Designing a minibinder for a bacterial DUF4313 domain-containing protein

A phenylalanine on an exposed strand marks the binding site of this bacterial DUF4313 domain-containing protein, with a helix and several loops alongside. The binder is a 94-residue miniprotein. Every structure here, and every gain, loss or tie, is a computed estimate rather than a measurement.

Target sequence: MIPTWIIHFIPCGQVSYHTHGLNAYGSLELELNLPLEPNQGSVFINLIANEIAEKGKRYRSGDREDDVFNLPVYLYETTPIQPSGSNDRVLRILFCDPAGRYPWEPECEGMYSRQLNVLEKKEMATLLHTRKNGDFHSGPN

Starting binder: MLFSSDFLKGIKLKVKEDEDSVYIKLEDEEDDGKTIEILVYKNKEDEDEYEVIIKGNDEDGDSLRIYKYIKDGSVIIRLEKDDGQALEIEIPLN

Computed backbone of the complex, before any changes:
């Protein structure tokens, strides 16, 4: 099977990346909204896309991925930054800042804090608190 | 054997946004003289008008096809390779 997802890049305003085509693998599309250089943004979003397509991982909102980046990232289900007629949900990849703080934590600042709006920060913090110690990363293994 | 959309492998993509324009440059990482430059110019005096100027490329029978169109108040630049890989760049006009 030839991989069929593409990356859709928005370089202006709130810089973001999202995928089209991961639904063929049974997954929501991915979104990344850090203002990364295009080559880096493409690589970063594809690293998670490959976990889905190649390794069969399925992420749910609140899941933590420990093994793909130098620091853990979280997957968060939300509405896309760029509306799509048929897609009203995405999995957004959430990165910590250089001090290891995530966007739902009060001291996270700058571009990393802006990965989530005020409501999304509350929702994510509540989700993780309810799960205690975060989600077990319960992928297919 | 990765199953990935690796459109930018071997291509350096640069974007620069100014108030009235967005500049996009694609460079072959192995041949600096092989470049594509795309300028999306926003006409502040006539907001219904935009210009897309494309230089460099394409005609060596390779393989990068460039499409441009308007969607929902944005210019869409779609880049396609012969093997079906694609990338879309969205430039809001407002």
């Amino acid at each position: 099977m030839i991989p069929t997802w593409i990356i859709h890049f928005i370089p202006c305003g709130q810089v973001s990346y999202h995928t089209h085509g991961l639904n063929a693998y049974g997954s929501l599309e991915l979104e990344l909204n850090l203002p990364l250089e295009p080559n880096q943004g493409s690589v970063f979003i594809n690293l998670i896309a490959n976990e889905i397509a190649e390794k069969g991982k399925r992420y749910r909102s609140g899941d933590r991925e420990d093994d793909v980046f130098n620091l853990p990232v979280y997957l968060y289900e939300t509405t896309p930054i760029q509306p799509s007629g048929s897609n009203d949900r995405v999995l957004r990849i959430l990165f910590c800042d250089p001090a290891g703080r995530y966007p739902w934590e009060p001291e996270c600042e700058g571009m990393y804090s802006r990965q989530l709006n005020v409501l999304e920060k509350k929702e994510m913090a509540t989700l993780l608190h309810t799960r205690k110690n975060g989600d077990f990363h319960s992928g297919p293994n | 054997m990765l199953f990935s959309s690796d459109f930018l492998k071997g291509i350096k993509l640069k974007v620069k946004e100014d108030e009235d324009s967005v500049y996009i440059k694609l460079e072959d990482e192995e041949d600096d003289g092989k470049t594509i430059e795309i300028l999306v110019y926003k006409n502040k005096e006539d907001e219904d008008e935009y210009e897309v100027i494309i230089k460099g490329n394409d005609e060596d029978g390779d393989s990068l096809r460039i499409y441009k169109y308007i969607k929902d108040g944005s210019v869409i630049i779609r880049l396609e390779k012969d093997d079906g890989q694609a990338l879309e760049i969205e430039i809001p006009l407002n």

In the starting model, the binder's seventh strand pairs with the target strand around Phe9, while its first strand and N-terminal loop reach the target helix at Pro38 and Asn39. All changes are to the binder, and each mutant is compared with the baseline, the best design so far.

1. Would you keep or drop p.Leu13Lys? Leu13, in the first strand, rests against target Phe9 and Pro38, and its backbone hydrogen-bonds to target Asn39. Prediction: drop it; binding suffers greatly. The mutant has no reliable docked position, probably because a charged amine is poorly suited to lying against these nonpolar rings.

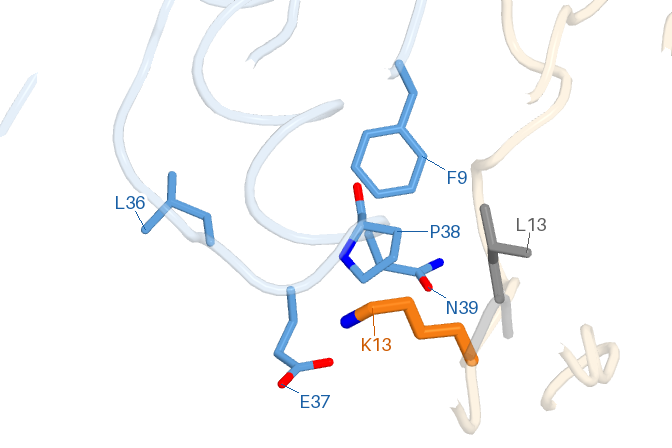
The p.Leu13Lys change overlaid on the baseline pose near target Phe9, Pro38 and Asn39, with the old side chain gray, the new one orange and target residues blue. Dashes in these pictures mark polar contacts in a single prediction; only those that persist from model to model count as bonds in the text.

2. How should p.Leu8Ser rank against the baseline? Leu8, in the N-terminal loop, lies against target Pro38 and Asn39. Prediction: far below it. Ser8 reaches only Asn39, and although binder Val15 picks up Pro38, Leu13 leaves target Phe9. A small polar side chain seems unable to replace leucine's cover of the helix.

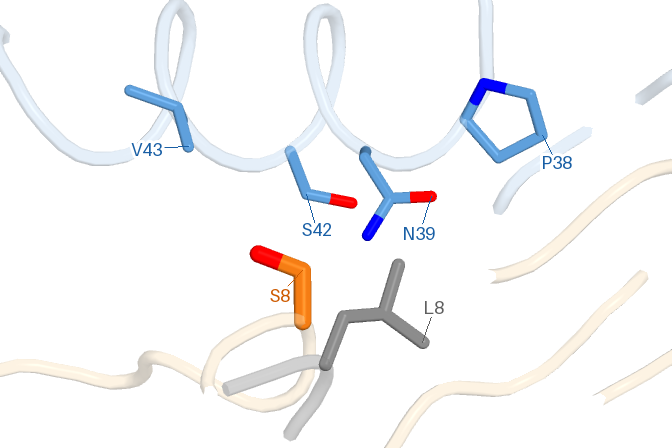
The p.Leu8Ser change beside target Pro38, Asn39, Ser42 and Val43.

3. What does p.Glu17Asp mean for target engagement? Glu17, in the first strand, touches target Cys12. Prediction: probably no change. Asp17 keeps the charge and the contact, suggesting that the extra length is unnecessary. Some packing elsewhere shifts, including the loss of Leu13's contact with target Phe9, at no apparent net cost.

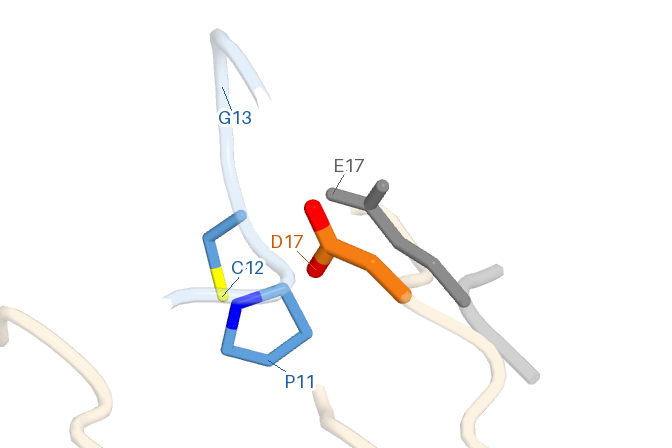
The p.Glu17Asp change beside target Pro11, Cys12 and Gly13.

4. What happens to binding with p.Met1Ile? Met1, at the tip of the loop, only grazes target Glu54. Prediction: it likely falls sharply. The pose shifts, and binder Ile1 and Phe3 pair with the target backbone at Phe9 and Ile7, while Leu13, Leu87 and Glu88 lose packing. The N-terminus may be competing for the edge that the seventh strand uses.

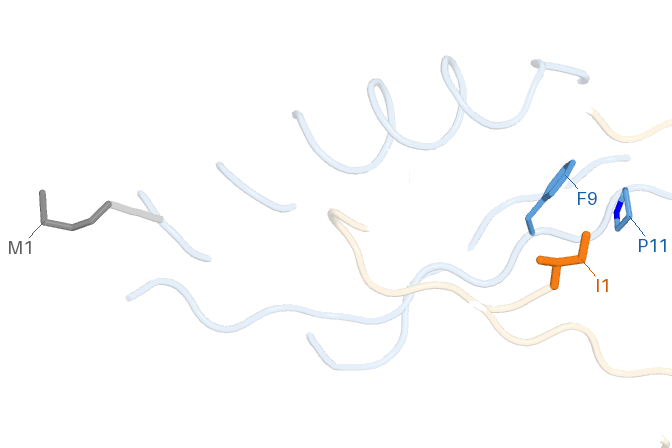
The p.Met1Ile change near target Phe9 and Pro11, with the old binder overlaid on the new pose.

5. Is p.Glu17Ser a stronger or weaker binder than the baseline? This change removes the acidic group from the residue touching target Cys12. Prediction: neither; it binds about equally. Ser17 still reaches Cys12, so this position appears to need neither a long side chain nor a negative charge.

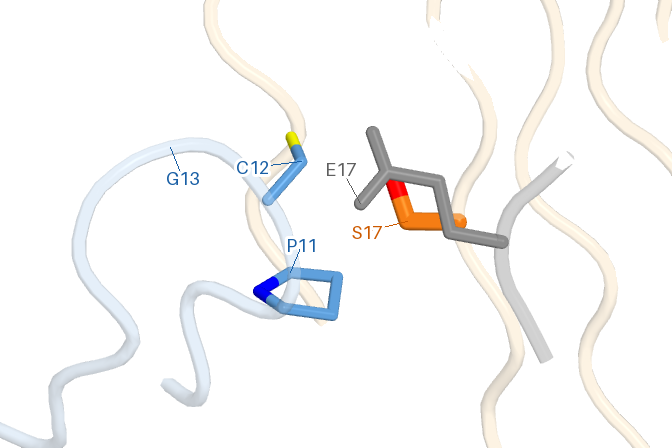
The p.Glu17Ser change beside target Pro11, Cys12 and Gly13.

6. Does p.Ile91Leu undermine the baseline or build on it? Ile91, in the seventh strand, just brushes target Cys12. Prediction: it undermines binding. Leu91 gains target Pro11 and binder Pro92 gains target Ile10, but Leu87 and Glu90 lose packing on target Ile7 and His8. Isoleucine's branching near the backbone favors strands and may hold this one better.

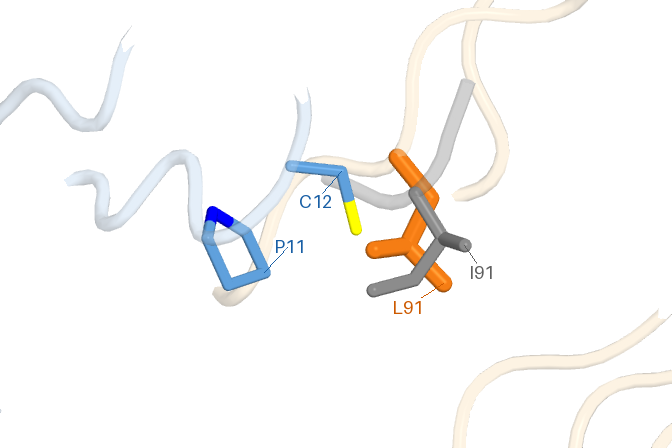
The p.Ile91Leu change beside target Pro11 and Cys12.

7. Would you keep or drop p.Ser5Val + p.Ile89Tyr? Ser5, in the loop, touches target Trp5 and hydrogen-bonds through its backbone to target Asn46. Ile89, in the seventh strand, sits against target Phe9 and Pro11. Prediction: drop it; binding suffers badly. No convincing complex emerges. Tyrosine may crowd the interface, or valine may distort the loop, but the two cannot be separated.

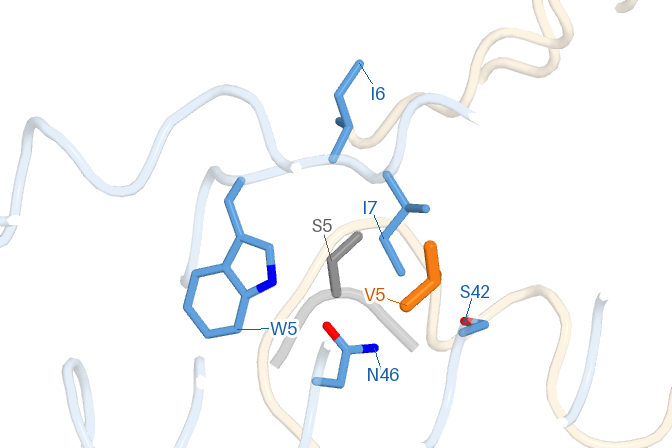
The p.Ser5Val change overlaid on the baseline pose near target Trp5, Ser42 and Asn46.

8. Where does p.Leu8Pro + p.Lys16Asp rank? Leu8 covers target Pro38 and Asn39, while Lys16, in the first strand, has no lasting target contact. Prediction: far below the baseline. The binder's placement becomes uncertain. Proline restricts the loop and removes leucine's reach, but the charge reversal at position 16 could also contribute.

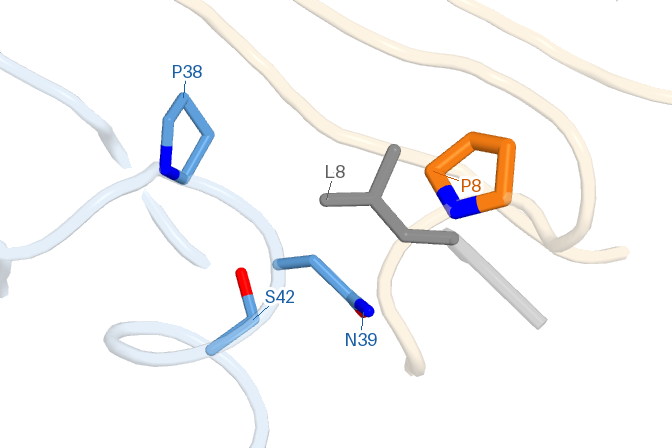
The p.Leu8Pro change beside target Pro38, Asn39 and Ser42.

9. How does p.Glu90Ala affect engagement? Glu90, in the seventh strand, hydrogen-bonds to target His8, lies against His8 and Ile10, and pairs with the backbone of target Phe9. Prediction: probably no change. Ala90 retains the pairing and some His8 packing, and binder Pro92 takes up Ile10. The side-chain hydrogen bond appears dispensable.

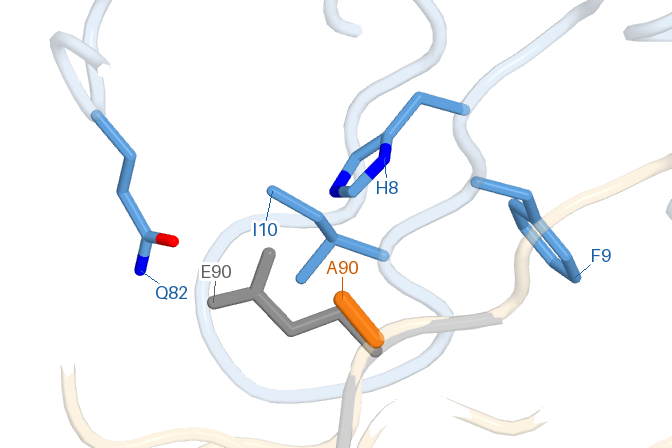
The p.Glu90Ala change beside target His8, Phe9, Ile10 and Gln82.

10. What happens to binding with p.Ser4Thr + p.Leu13Met? Ser4, in the loop, skims target Pro3, Trp5 and Asn50, and Leu13 rests on target Phe9 and Pro38. Prediction: it likely goes up, and this mutant becomes the baseline. Met13 preserves leucine's contacts, Thr4 stays peripheral, and binder Met1 settles against target Glu54. Flexible methionine may fit the rings better, though neither change is tested alone.

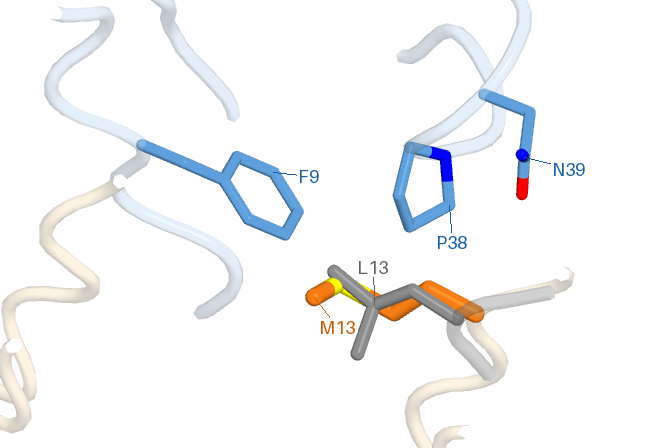
The p.Leu13Met change beside target Phe9, Pro38 and Asn39.

11. Is p.Met13Glu + p.Glu88Val stronger or weaker? Met13 contacts target Phe9, Pro38 and Asn39. Glu88, in the seventh strand, pairs with the backbone of target Ile7 and Phe9, touches target Ile6 and His8, and hydrogen-bonds to His8. Prediction: a much weaker binder. In a shifted pose, Glu13 leaves Pro38 and hydrogen-bonds to target Tyr17 and Ser42, Val88 loses the His8 hydrogen bond, and binder Ser5 lets go of target Trp5 and Asn46. Either a misplaced charge or the missing bond could be responsible.

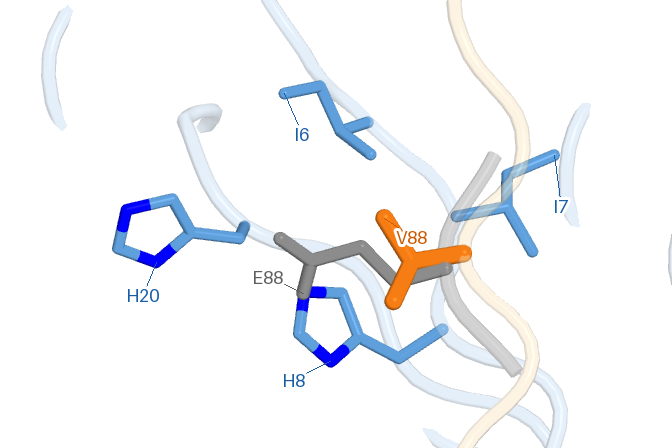
The p.Glu88Val change beside target Ile6, Ile7, His8 and His20.

12. Does p.Leu87Lys undermine the baseline or build on it? Leu87, in the seventh strand, leans on target Ile7. Prediction: it severely undermines binding. The model finds no dependable pose, plausibly because isoleucine offers nothing to compensate a charge placed against it.

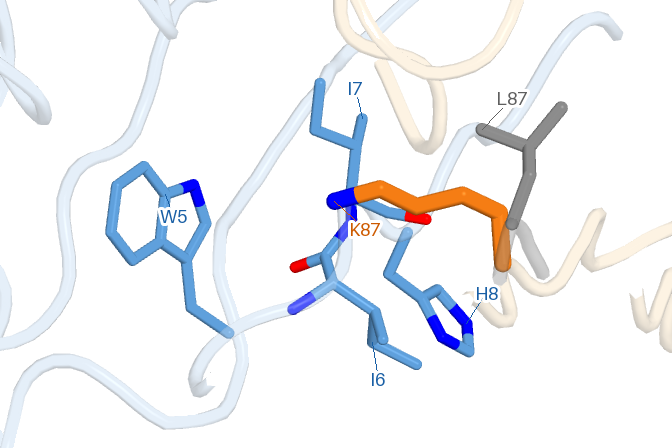
The p.Leu87Lys change overlaid on the baseline pose near target Trp5, Ile6, Ile7 and His8.

13. Would you keep or drop p.Pro92Gln? Pro92, in the loop after the seventh strand, touches target Ile10 in the current baseline. Prediction: keep it; binding improves, giving a new baseline. Gln92 makes no persistent target contact, and binder Glu90 also leaves Ile10, so the contacts do not explain the gain. Removing proline might relax the end of the strand.

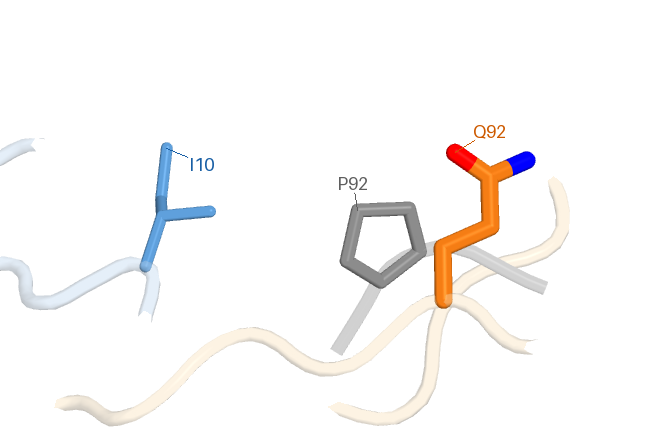
The p.Pro92Gln change beside target Ile10.

14. Where does p.Met13Phe rank? Met13 lies against target Phe9 and Pro38, with a backbone hydrogen bond to target Asn39. Prediction: far below the baseline. Phe13 still touches both rings, but the hydrogen bond disappears. A rigid aromatic side chain may push the backbone away from the helix, so being nonpolar seems insufficient here.

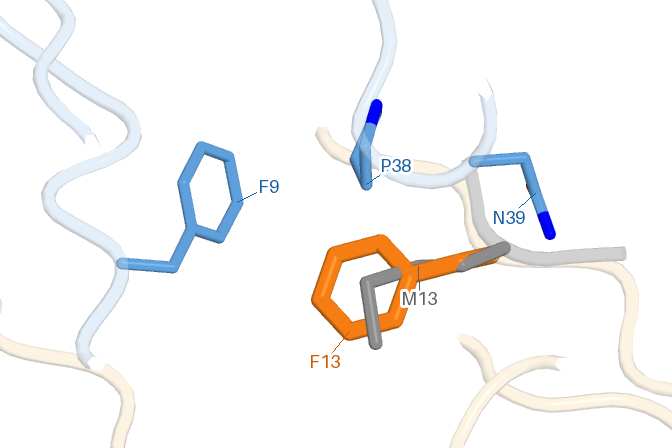
The p.Met13Phe change beside target Phe9, Pro38 and Asn39.

15. What does p.Leu8Met do to engagement? Leu8 sits against target Pro38 and Asn39. Prediction: probably much weaker engagement. Met8 touches target Asn39 and Ser42 and adds a backbone hydrogen bond to Asn39, yet, like serine, it misses Pro38. Leucine's branched tip may be what covers that proline.

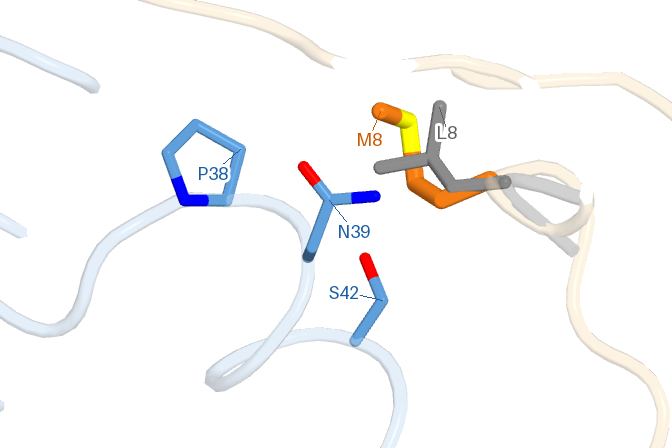
The p.Leu8Met change beside target Pro38, Asn39 and Ser42.

16. What happens to binding with p.Glu17Asp + p.Glu88Lys? Glu17 touches target Cys12, and Glu88 lies along the target strand, hydrogen-bonded to its His8. Prediction: it likely drops steeply. No well-defined complex is found. Since p.Glu17Asp alone is neutral on an earlier baseline, suspicion falls on Lys88, which cannot accept a hydrogen bond from histidine as glutamate can.

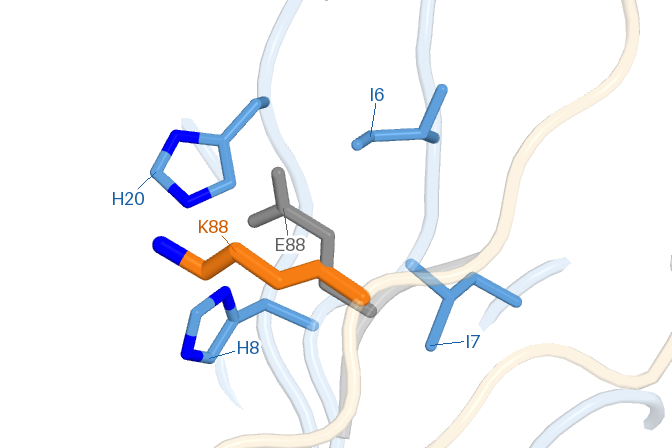
The p.Glu88Lys change overlaid on the baseline pose near target Ile6, Ile7, His8 and His20.

17. Is p.Ile89Val stronger or weaker? Ile89 nestles against target Phe9 and Pro11. Prediction: neither; it binds about equally. Val89 keeps those contacts, and binder Glu90 regains target Ile10. Valine is also nonpolar and favors strands, which probably makes the missing methyl group affordable.

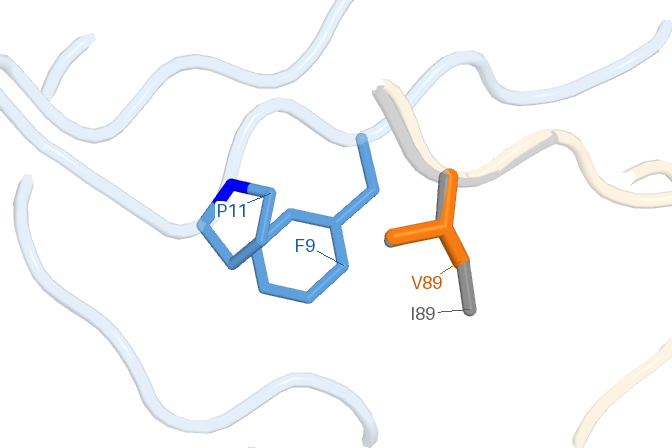
The p.Ile89Val change beside target Phe9 and Pro11.

18. Does p.Leu87Phe undermine the baseline or build on it? In the current baseline, Leu87 makes only glancing contact with target Ile7. Prediction: it builds on it, and the change is carried forward. Phe87 lies against both Ile7 and target Phe9. The larger ring likely fills nonpolar space that leucine leaves open, consistent with lysine's poor showing here.

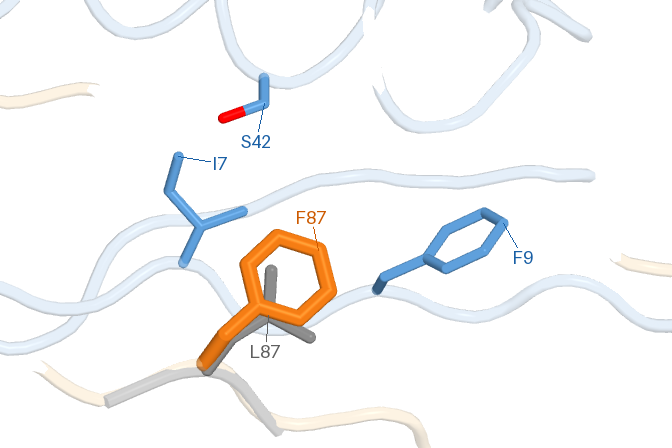
The p.Leu87Phe change beside target Ile7, Phe9 and Ser42.

19. Would you keep or drop p.Ile76Arg + p.Ala86Gly? Ile76, in the sixth strand, grazes target His8, and Ala86, in the seventh, grazes target Ile6 and Ile7. Prediction: drop it; binding suffers. Arg76 now rests on His8 and Gly86 remains marginal, while binder Glu88 loses Ile6. Glycine may loosen the strand, or arginine may disturb the surroundings of His8; neither is isolated.

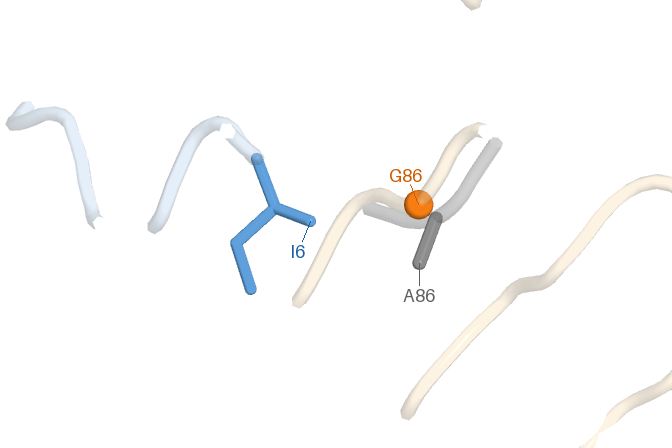
The p.Ala86Gly change beside target Ile6.

The best design is mutant 18, which carries p.Ser4Thr + p.Leu13Met + p.Leu87Phe + p.Pro92Gln. It is predicted to bind far better than the starting design, with a confidently modelled interface.

Final binder: MLFTSDFLKGIKMKVKEDEDSVYIKLEDEEDDGKTIEILVYKNKEDEDEYEVIIKGNDEDGDSLRIYKYIKDGSVIIRLEKDDGQAFEIEIQLN

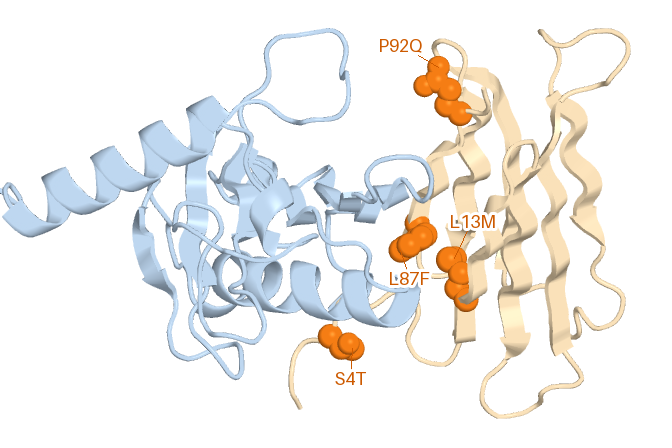
The whole final complex, with the target pale blue, the binder pale orange and side chains that differ from the start as orange spheres.

What does this target want from a binder? The predictions favor a strand that pairs through binder positions 88 and 90 with the backbone of target Ile7 and Phe9, backed by nonpolar side chains around Phe9. Position 87 does best with phenylalanine, and position 89 accepts isoleucine or valine. Glutamate is the safer choice at 88, facing target His8, although its replacements are tested only alongside other changes.

At the target helix, the predictions favor leucine at binder position 8 to cover Pro38, and methionine or leucine at 13 to span Phe9 and Pro38 while the backbone bonds to Asn39. Methionine's advantage is seen only together with Thr4. Binder positions 17 and 90 tolerate smaller side chains, and the models prefer Met1 to isoleucine, Ile91 to leucine and Gln92 to proline.

The predictions argue against charge at binder positions 13 and 87, an aromatic ring at 13, and changes that uncover target Pro38 or draw the binder's N-terminus onto the target strand.